# Designing a nanobody against thioredoxin

The target, thioredoxin from Actinomycetota: MIELDAGTFEAAISDGPLLVDFWAPWCRPCKALEPILAELEATVPVAKLNVDDHPGLAARFDVLSIPTVTLFANGEPVSSLLGIRPKAHFTDWLTEVLPAAQVDADS

The starting nanobody, numbered sequentially along its chain: QVQLVESGGGLVQVGGSLRLSCVVSGSILRVNTMGWYRQAPGKRREMVADIDSRGYPIYAGSVKGRFTISRDNAKKTSYLQMNNVKPEDTGVYYCRLRLRRSYWGQGTQVTVSS

The two are predicted to dock like this:
Amino acid sequence: MIELDAGTFEAAISDGPLLVDFWAPWCRPCKALEPILAELEATVPVAKLNVDDHPGLAARFDVLSIPTVTLFANGEPVSSLLGIRPKAHFTDWLTEVLPAAQVDADS
Amino acid sequence: QVQLVESGGGLVQVGGSLRLSCVVSGSILRVNTMGWYRQAPGKRREMVADIDSRGYPIYAGSVKGRFTISRDNAKKTSYLQMNNVKPEDTGVYYCRLRLRRSYWGQGTQVTVSS
Repeated sequence: MIELDAGTFEAAISDGPLLVDFWAPWCRPCKALEPILAELEATVPVAKLNVDDHPGLAARFDVLSIPTVTLFANGEPVSSLLGIRPKAHFTDWLTEVLPAAQVDADS
Repeated sequence: QVQLVESGGGLVQVGGSLRLSCVVSGSILRVNTMGWYRQAPGKRREMVADIDSRGYPIYAGSVKGRFTISRDNAKKTSYLQMNNVKPEDTGVYYCRLRLRRSYWGQGTQVTVSS
């Protein structure tokens, strides 16, 4: 799971779909979410962004609560989920949103 | 365009109950999340509850077991049922709709009195 910073963020979200985990070291639910996200890496690439180190990026993407997991595609946020939750919540969500994120063409 | 209108705020006694509603007007995408945030005087706006398009809710620790968020997709409405309210629940409550960006209502005042 790649850790992003201000220099790598734009390139990382520009390609195909990417889940970005907005987190901080003091956030216990954020740490509890890591094993769930590791399992999701089999389905979609996952990266992390430390909001304490990059508050401007967190603000740009409306991250007002952590953990926040945002799906990006083609440089744009597609959808996000807040808080720690069972893996099934993420897989159900991805089933709904991931097909739209993998289609580039305007429909 | 997309507009959010909160209602149901007002004065409520400690230990009482209040129900907030947020109606979304305009055209919205099927995949969205709705949430409630609050801001007390001199404090930052904080998340209270959030519910995704599938009906999966999450809550701030300070309100778990007392507040319930729900949504009616047909009416494009989110509800926040506030039970056993406390003085610290006083503030302006804002509805939030998350699509690719966030939309906010104007807020509704909730005042908890003894």

Every structure and outcome here is computed, so calling a design stronger or weaker reports a prediction and not a measured affinity.

## The CDR1 and CDR3 loops

What does S27Q/L99D, in the binder's CDR1 and CDR3, do?

Computed binding goes up, and this design becomes the template, the best so far, on which further swaps are made. S27 has no lasting contact, whereas the longer Q27 hydrogen-bonds to target D104. Position 99 only grazes the target either way. Binder S102 also meets target D62, and binder R98 loses its hydrogen bond to target S80. Neither swap can be credited alone.

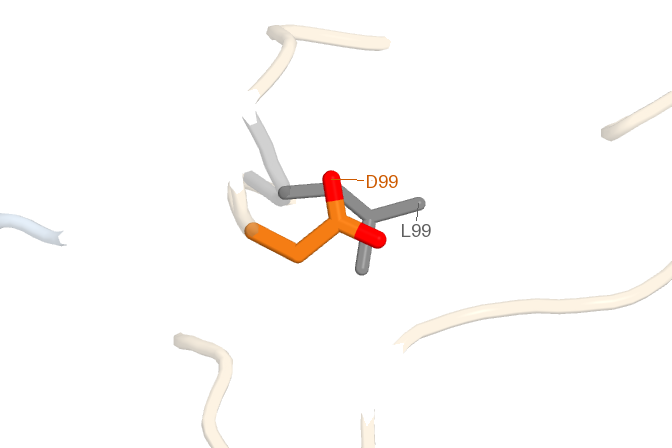
L99D, with the old side chain gray and the new one orange; target residues would be blue, but none is close enough to draw. Dashes in these pictures mark polar contacts in a single prediction; the text goes by what most predictions agree on, which may be fewer bonds.

What about R98L, also in CDR3?

It is predicted to strengthen binding greatly and joins the template. The arginine lies against target S80 and hydrogen-bonds to the backbone of F61 and D62, while leucine merely brushes S80 and L82. Lost contacts do not explain a gain, but perhaps a compact nonpolar group is easier to bury here than a charge.

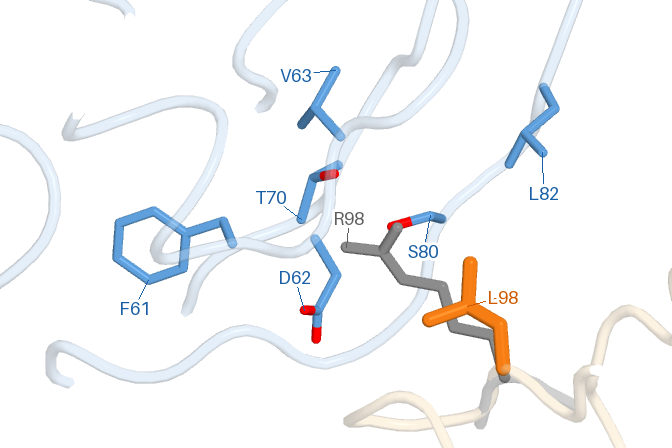
R98L with target F61, D62, S80 and L82.

## CDR2 alongside CDR3

How does Y56F/R96K, in CDR2 and CDR3, fare?

It is expected to be a far weaker binder, and its position on the target is uncertain. In the template, Y56 rests against target R85 and H89, and binder R96 hydrogen-bonds to the backbone of target D62. Losing tyrosine's hydroxyl or arginine's forked tip could be responsible.

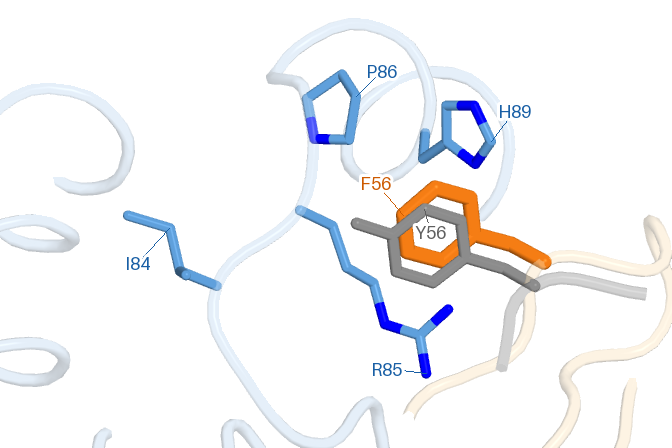
Y56F with target R85, P86 and H89.

What happens with I58A/R101S, in the same loops?

Computed binding drops sharply, and no reliable complex emerges. Binder I58 lies against target G83, while R101 has no stable contact. Alanine may be too short to fill the space beside a glycine, though the swaps are not separated.

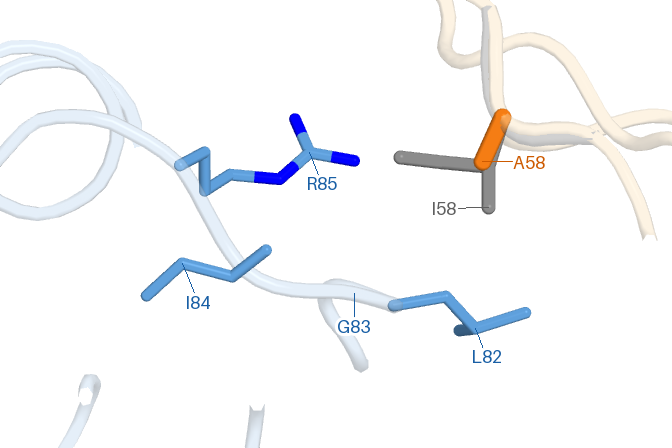
I58A, overlaid on the template's pose, with target L82, G83, I84 and R85.

Where does D50S/R100K lead?

The predicted effect is strongly negative, and the binder cannot be placed with confidence. In the template, CDR2's D50 touches target L82, and CDR3's R100 skims target P77 and V78. Removing D50's charge is the larger chemical change, but the cause remains open.

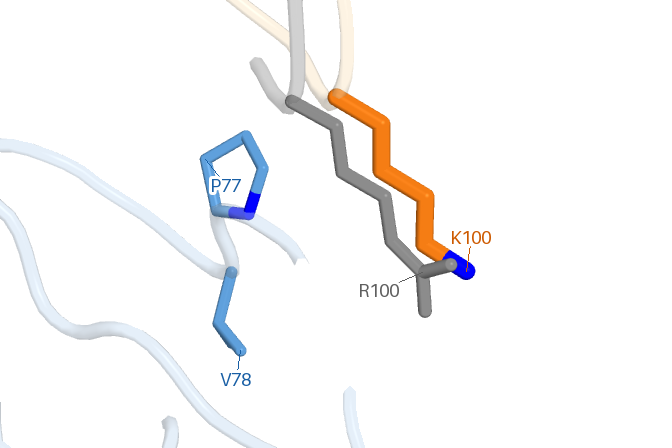
R100K, overlaid on the template's pose, with target P77 and V78.

And I58V/S102P?

This pair is predicted to weaken binding greatly, again without a dependable pose. Valine shortens the side chain facing target G83. Proline removes the hydroxyl from CDR3's S102, which hydrogen-bonds to target D62, and it constrains the backbone. Either swap could be costly.

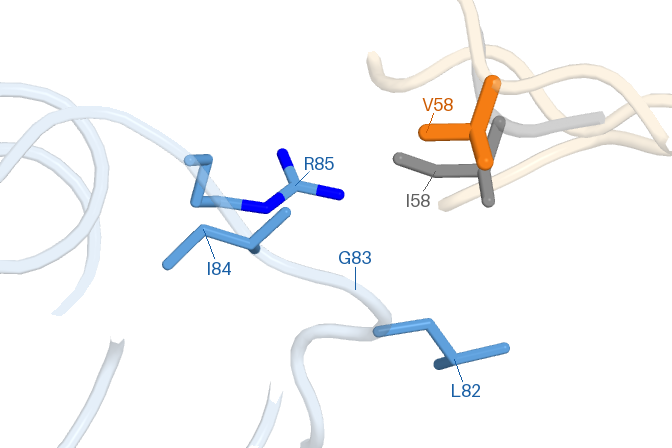
I58V with target L82, G83, I84 and R85.

What comes of S53Y/D99E, in CDR2 and CDR3?

Computed binding goes up, and both swaps enter the template. S53 has no persistent partner, but tyrosine's ring reaches E96 on a target helix. E99 keeps the negative charge and faint contact with the target strand at V78 and S79, adding S80. The new ring contact is a plausible source of the gain, though it is not isolated.

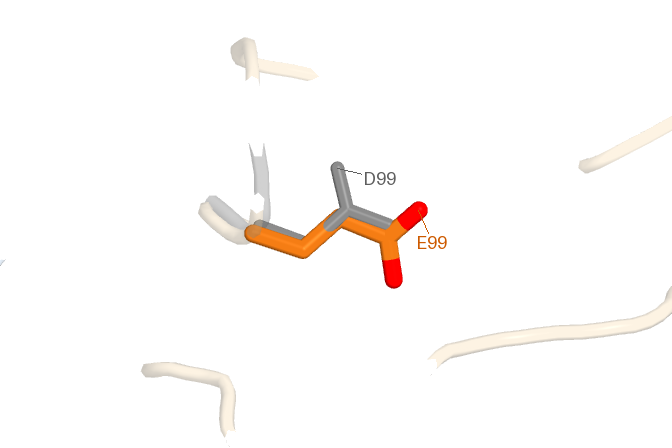
D99E, with no target residue near enough to draw.

What does E99Q do on its own?

Predicted binding is about the same, so E99 stays. Glutamine skims the same target residues, V78, S79 and S80, and binder I58 picks up a contact with target L82. The charge at position 99 appears to matter little.

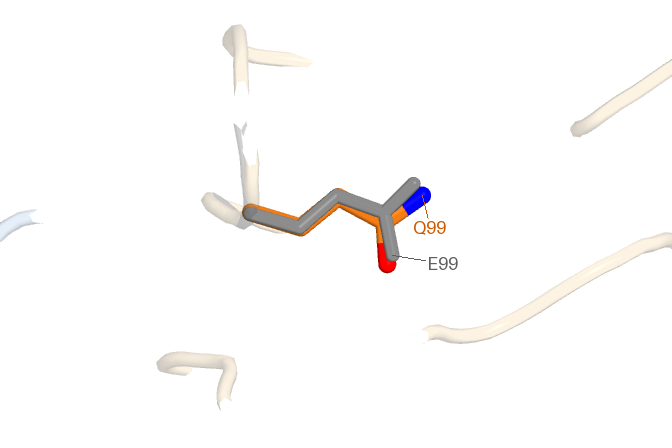
E99Q, with no target residue near enough to draw.

How about R54Y/E99M, in CDR2 and CDR3?

The design is expected to be a much weaker binder. R54 only grazes target D92, whereas tyrosine presses against H89 and D92, and M99 stays as peripheral as E99. Binder D50 and D52 gain contacts with target R85, and D52 with H89, but binder M47 leaves target S65 and binder S102 loses its close fit against D62. Gains on one side may come at the other's expense.

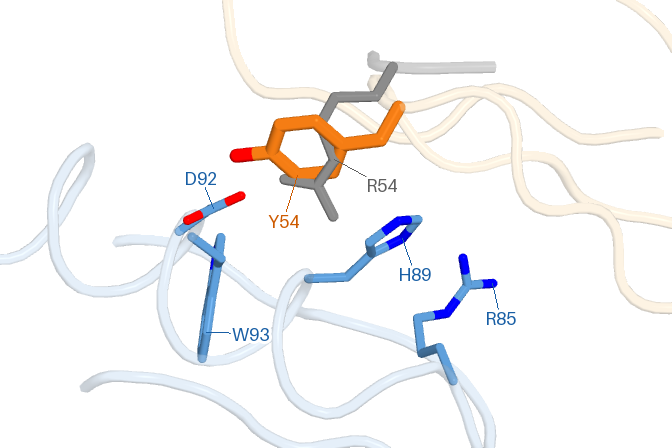
R54Y with target R85, H89, D92 and W93.

## Position 102 in CDR3

What is the effect of S102F?

Computed binding goes down steeply. Phenylalanine still touches target D62 but cannot supply serine's hydrogen bond, and a new salt bridge from binder R96 to D62 does not compensate. A large nonpolar ring probably suits this acidic loop residue poorly.

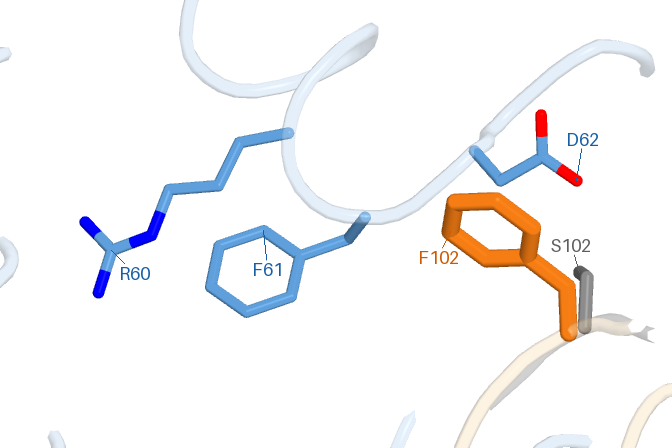
S102F with target R60, F61 and D62.

And of S102A?

The predicted effect is negative, though less severe. Alanine stays against target D62 and hydrogen-bonds to it through the binder's backbone. Since the swap removes only a hydroxyl, that group appears useful in itself.

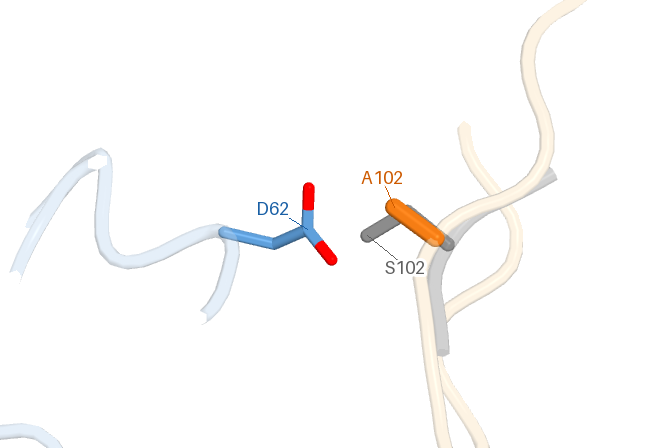
S102A with target D62.

## CDR2 and neighbouring CDR1

What does Y53I/Y56F, both in CDR2, bring?

It is predicted to weaken binding greatly, leaving the pose unresolved. Branched isoleucine replaces the flat ring against target E96, and the ring beside target R85 and H89 loses its hydroxyl. This design cannot apportion the loss.

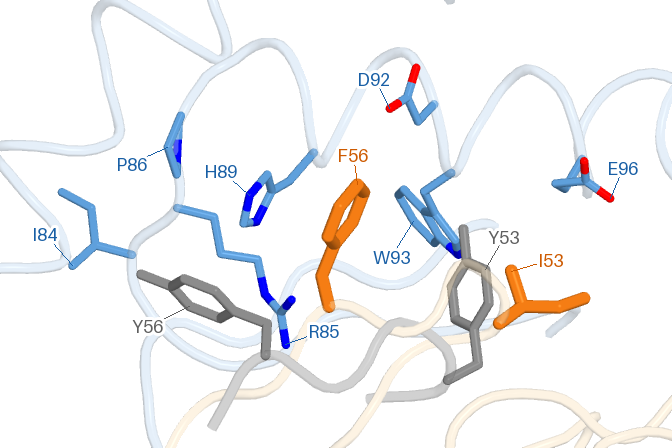
Y53I/Y56F with target R85, H89, W93 and E96.

How does T33Y/Y53W, in CDR1 and CDR2, turn out?

Computed binding falls a long way. T33 just brushes target S80, while Y33 meets L81, L82 and R85, hydrogen-bonding to R85 and the L82 backbone. W53 contacts target L81 and W93 instead of E96. Binder I58 shifts from target G83 to L82, and binder R96 loses its bond to the D62 backbone. The added bulk may push the binder out of its seat.

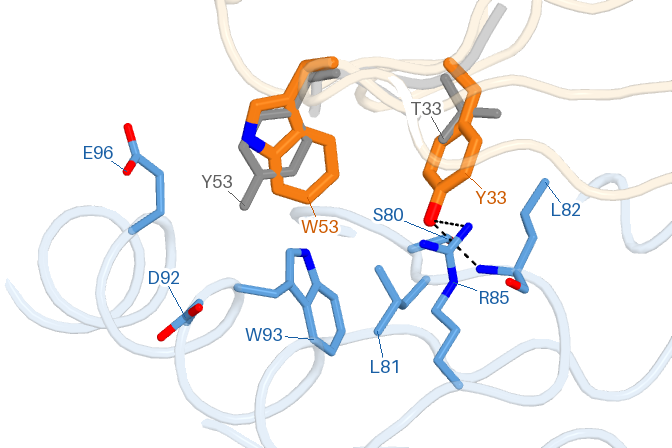
T33Y/Y53W with target L81, L82, R85, W93 and E96.

What about G55D/Y56W, in CDR2?

A weaker binder is expected. Position 55 makes no lasting contact before or after. W56 keeps target R85 and H89, adds P86, and hydrogen-bonds to R85 through its own backbone. Binder D50 and D52 also gain contacts with R85, and D52 with H89. These additions do not explain the decline, which might reflect the loop losing a flexible glycine.

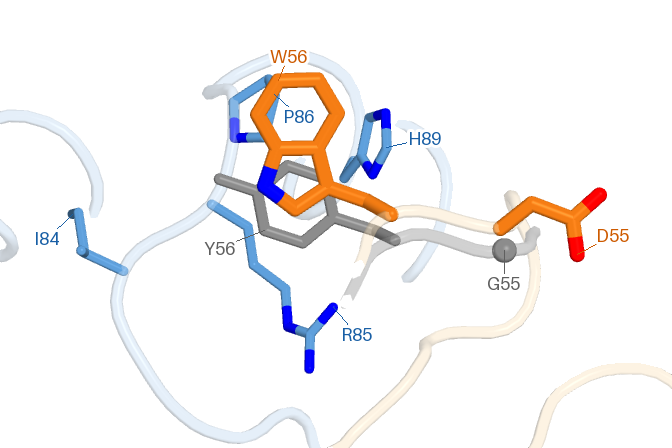
G55D/Y56W with target R85, P86 and H89.

What does V31I/Y56F, in CDR1 and CDR2, do?

Computed binding is essentially unchanged, and the template stays. I31 covers target E96 and V97 as valine does, and F56 keeps R85 and H89. Unless the swaps cancel, the hydroxyl at 56 is dispensable, which points to R96K and Y53I as the likelier causes of the earlier losses with Y56F.

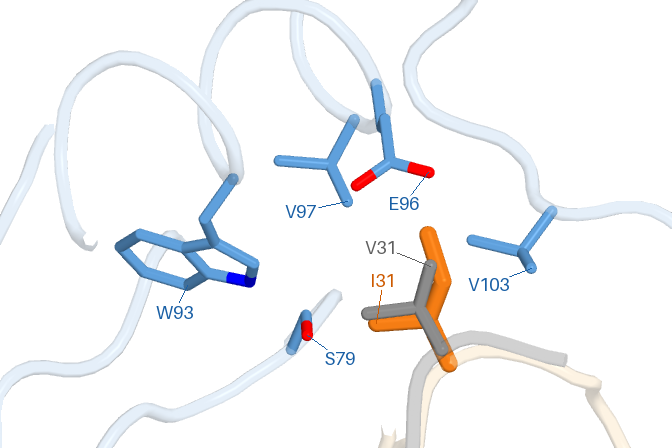
V31I with target W93, E96 and V97.

## CDR3 at the target's D62 loop

How does S102Y fare?

The predicted effect is strongly negative. Tyrosine touches target F61 and D62, but hydrogen-bonds to the F61 backbone in place of serine's bond to D62. A hydroxyl evidently is not enough, and it probably needs to sit on a short side chain.

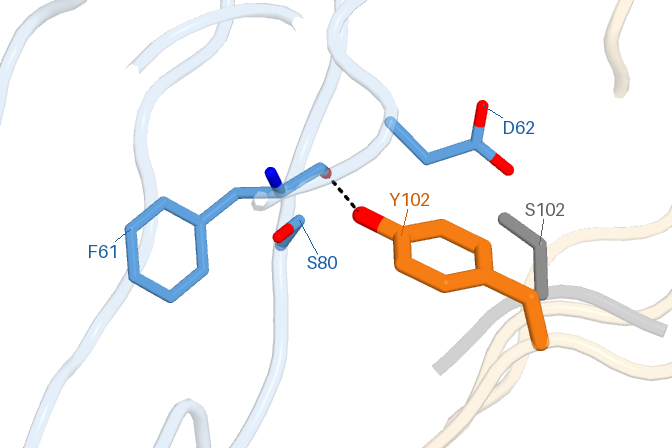
S102Y with target F61, D62 and S80.

## The whole interface

The best design is the template formed by S53Y/D99E. It carries S27Q/S53Y/R98L/L99E relative to the start, has a confidently modelled interface, and is expected to be a far stronger binder.

Its sequence: QVQLVESGGGLVQVGGSLRLSCVVSGQILRVNTMGWYRQAPGKRREMVADIDYRGYPIYAGSVKGRFTISRDNAKKTSYLQMNNVKPEDTGVYYCRLLERRSYWGQGTQVTVSS

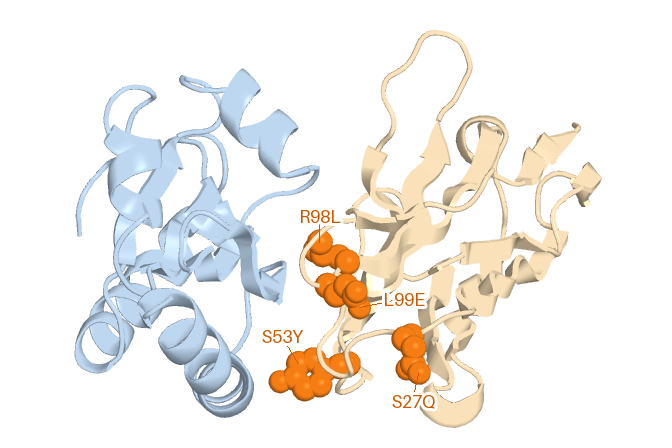
The final complex, with the target pale blue, the binder pale orange and the changed side chains as orange spheres.

At the target's D62 loop, the predictions favor a small hydroxyl-bearing serine at binder 102 and, less certainly, arginine at 96 to bond with the backbone. Framework Y37 and W104 cover target L64, and M47 meets S65. Along the target strand, they prefer leucine to arginine at binder 98 and accept glutamate or glutamine at 99. Binder R100, D50 and I58 touch target V78, L82 and G83 respectively, though none is tested alone.

Around target R85 and H89, the favored design has acidic D52 for a salt bridge to R85 and a tyrosine ring at 56, where phenylalanine also seems tolerated. Binder R30 pairs with target E96, Y53 lies against it, and a branched nonpolar residue at 31 covers E96 and V97. Q27's early bond to target D104 is not among the final contacts.

The predictions argue against aromatic residues or alanine at binder 102. Tentatively, since these swaps come in pairs, they also disfavor shortening I58 or adding bulk at 33 and 53 to 56, even when it creates new contacts.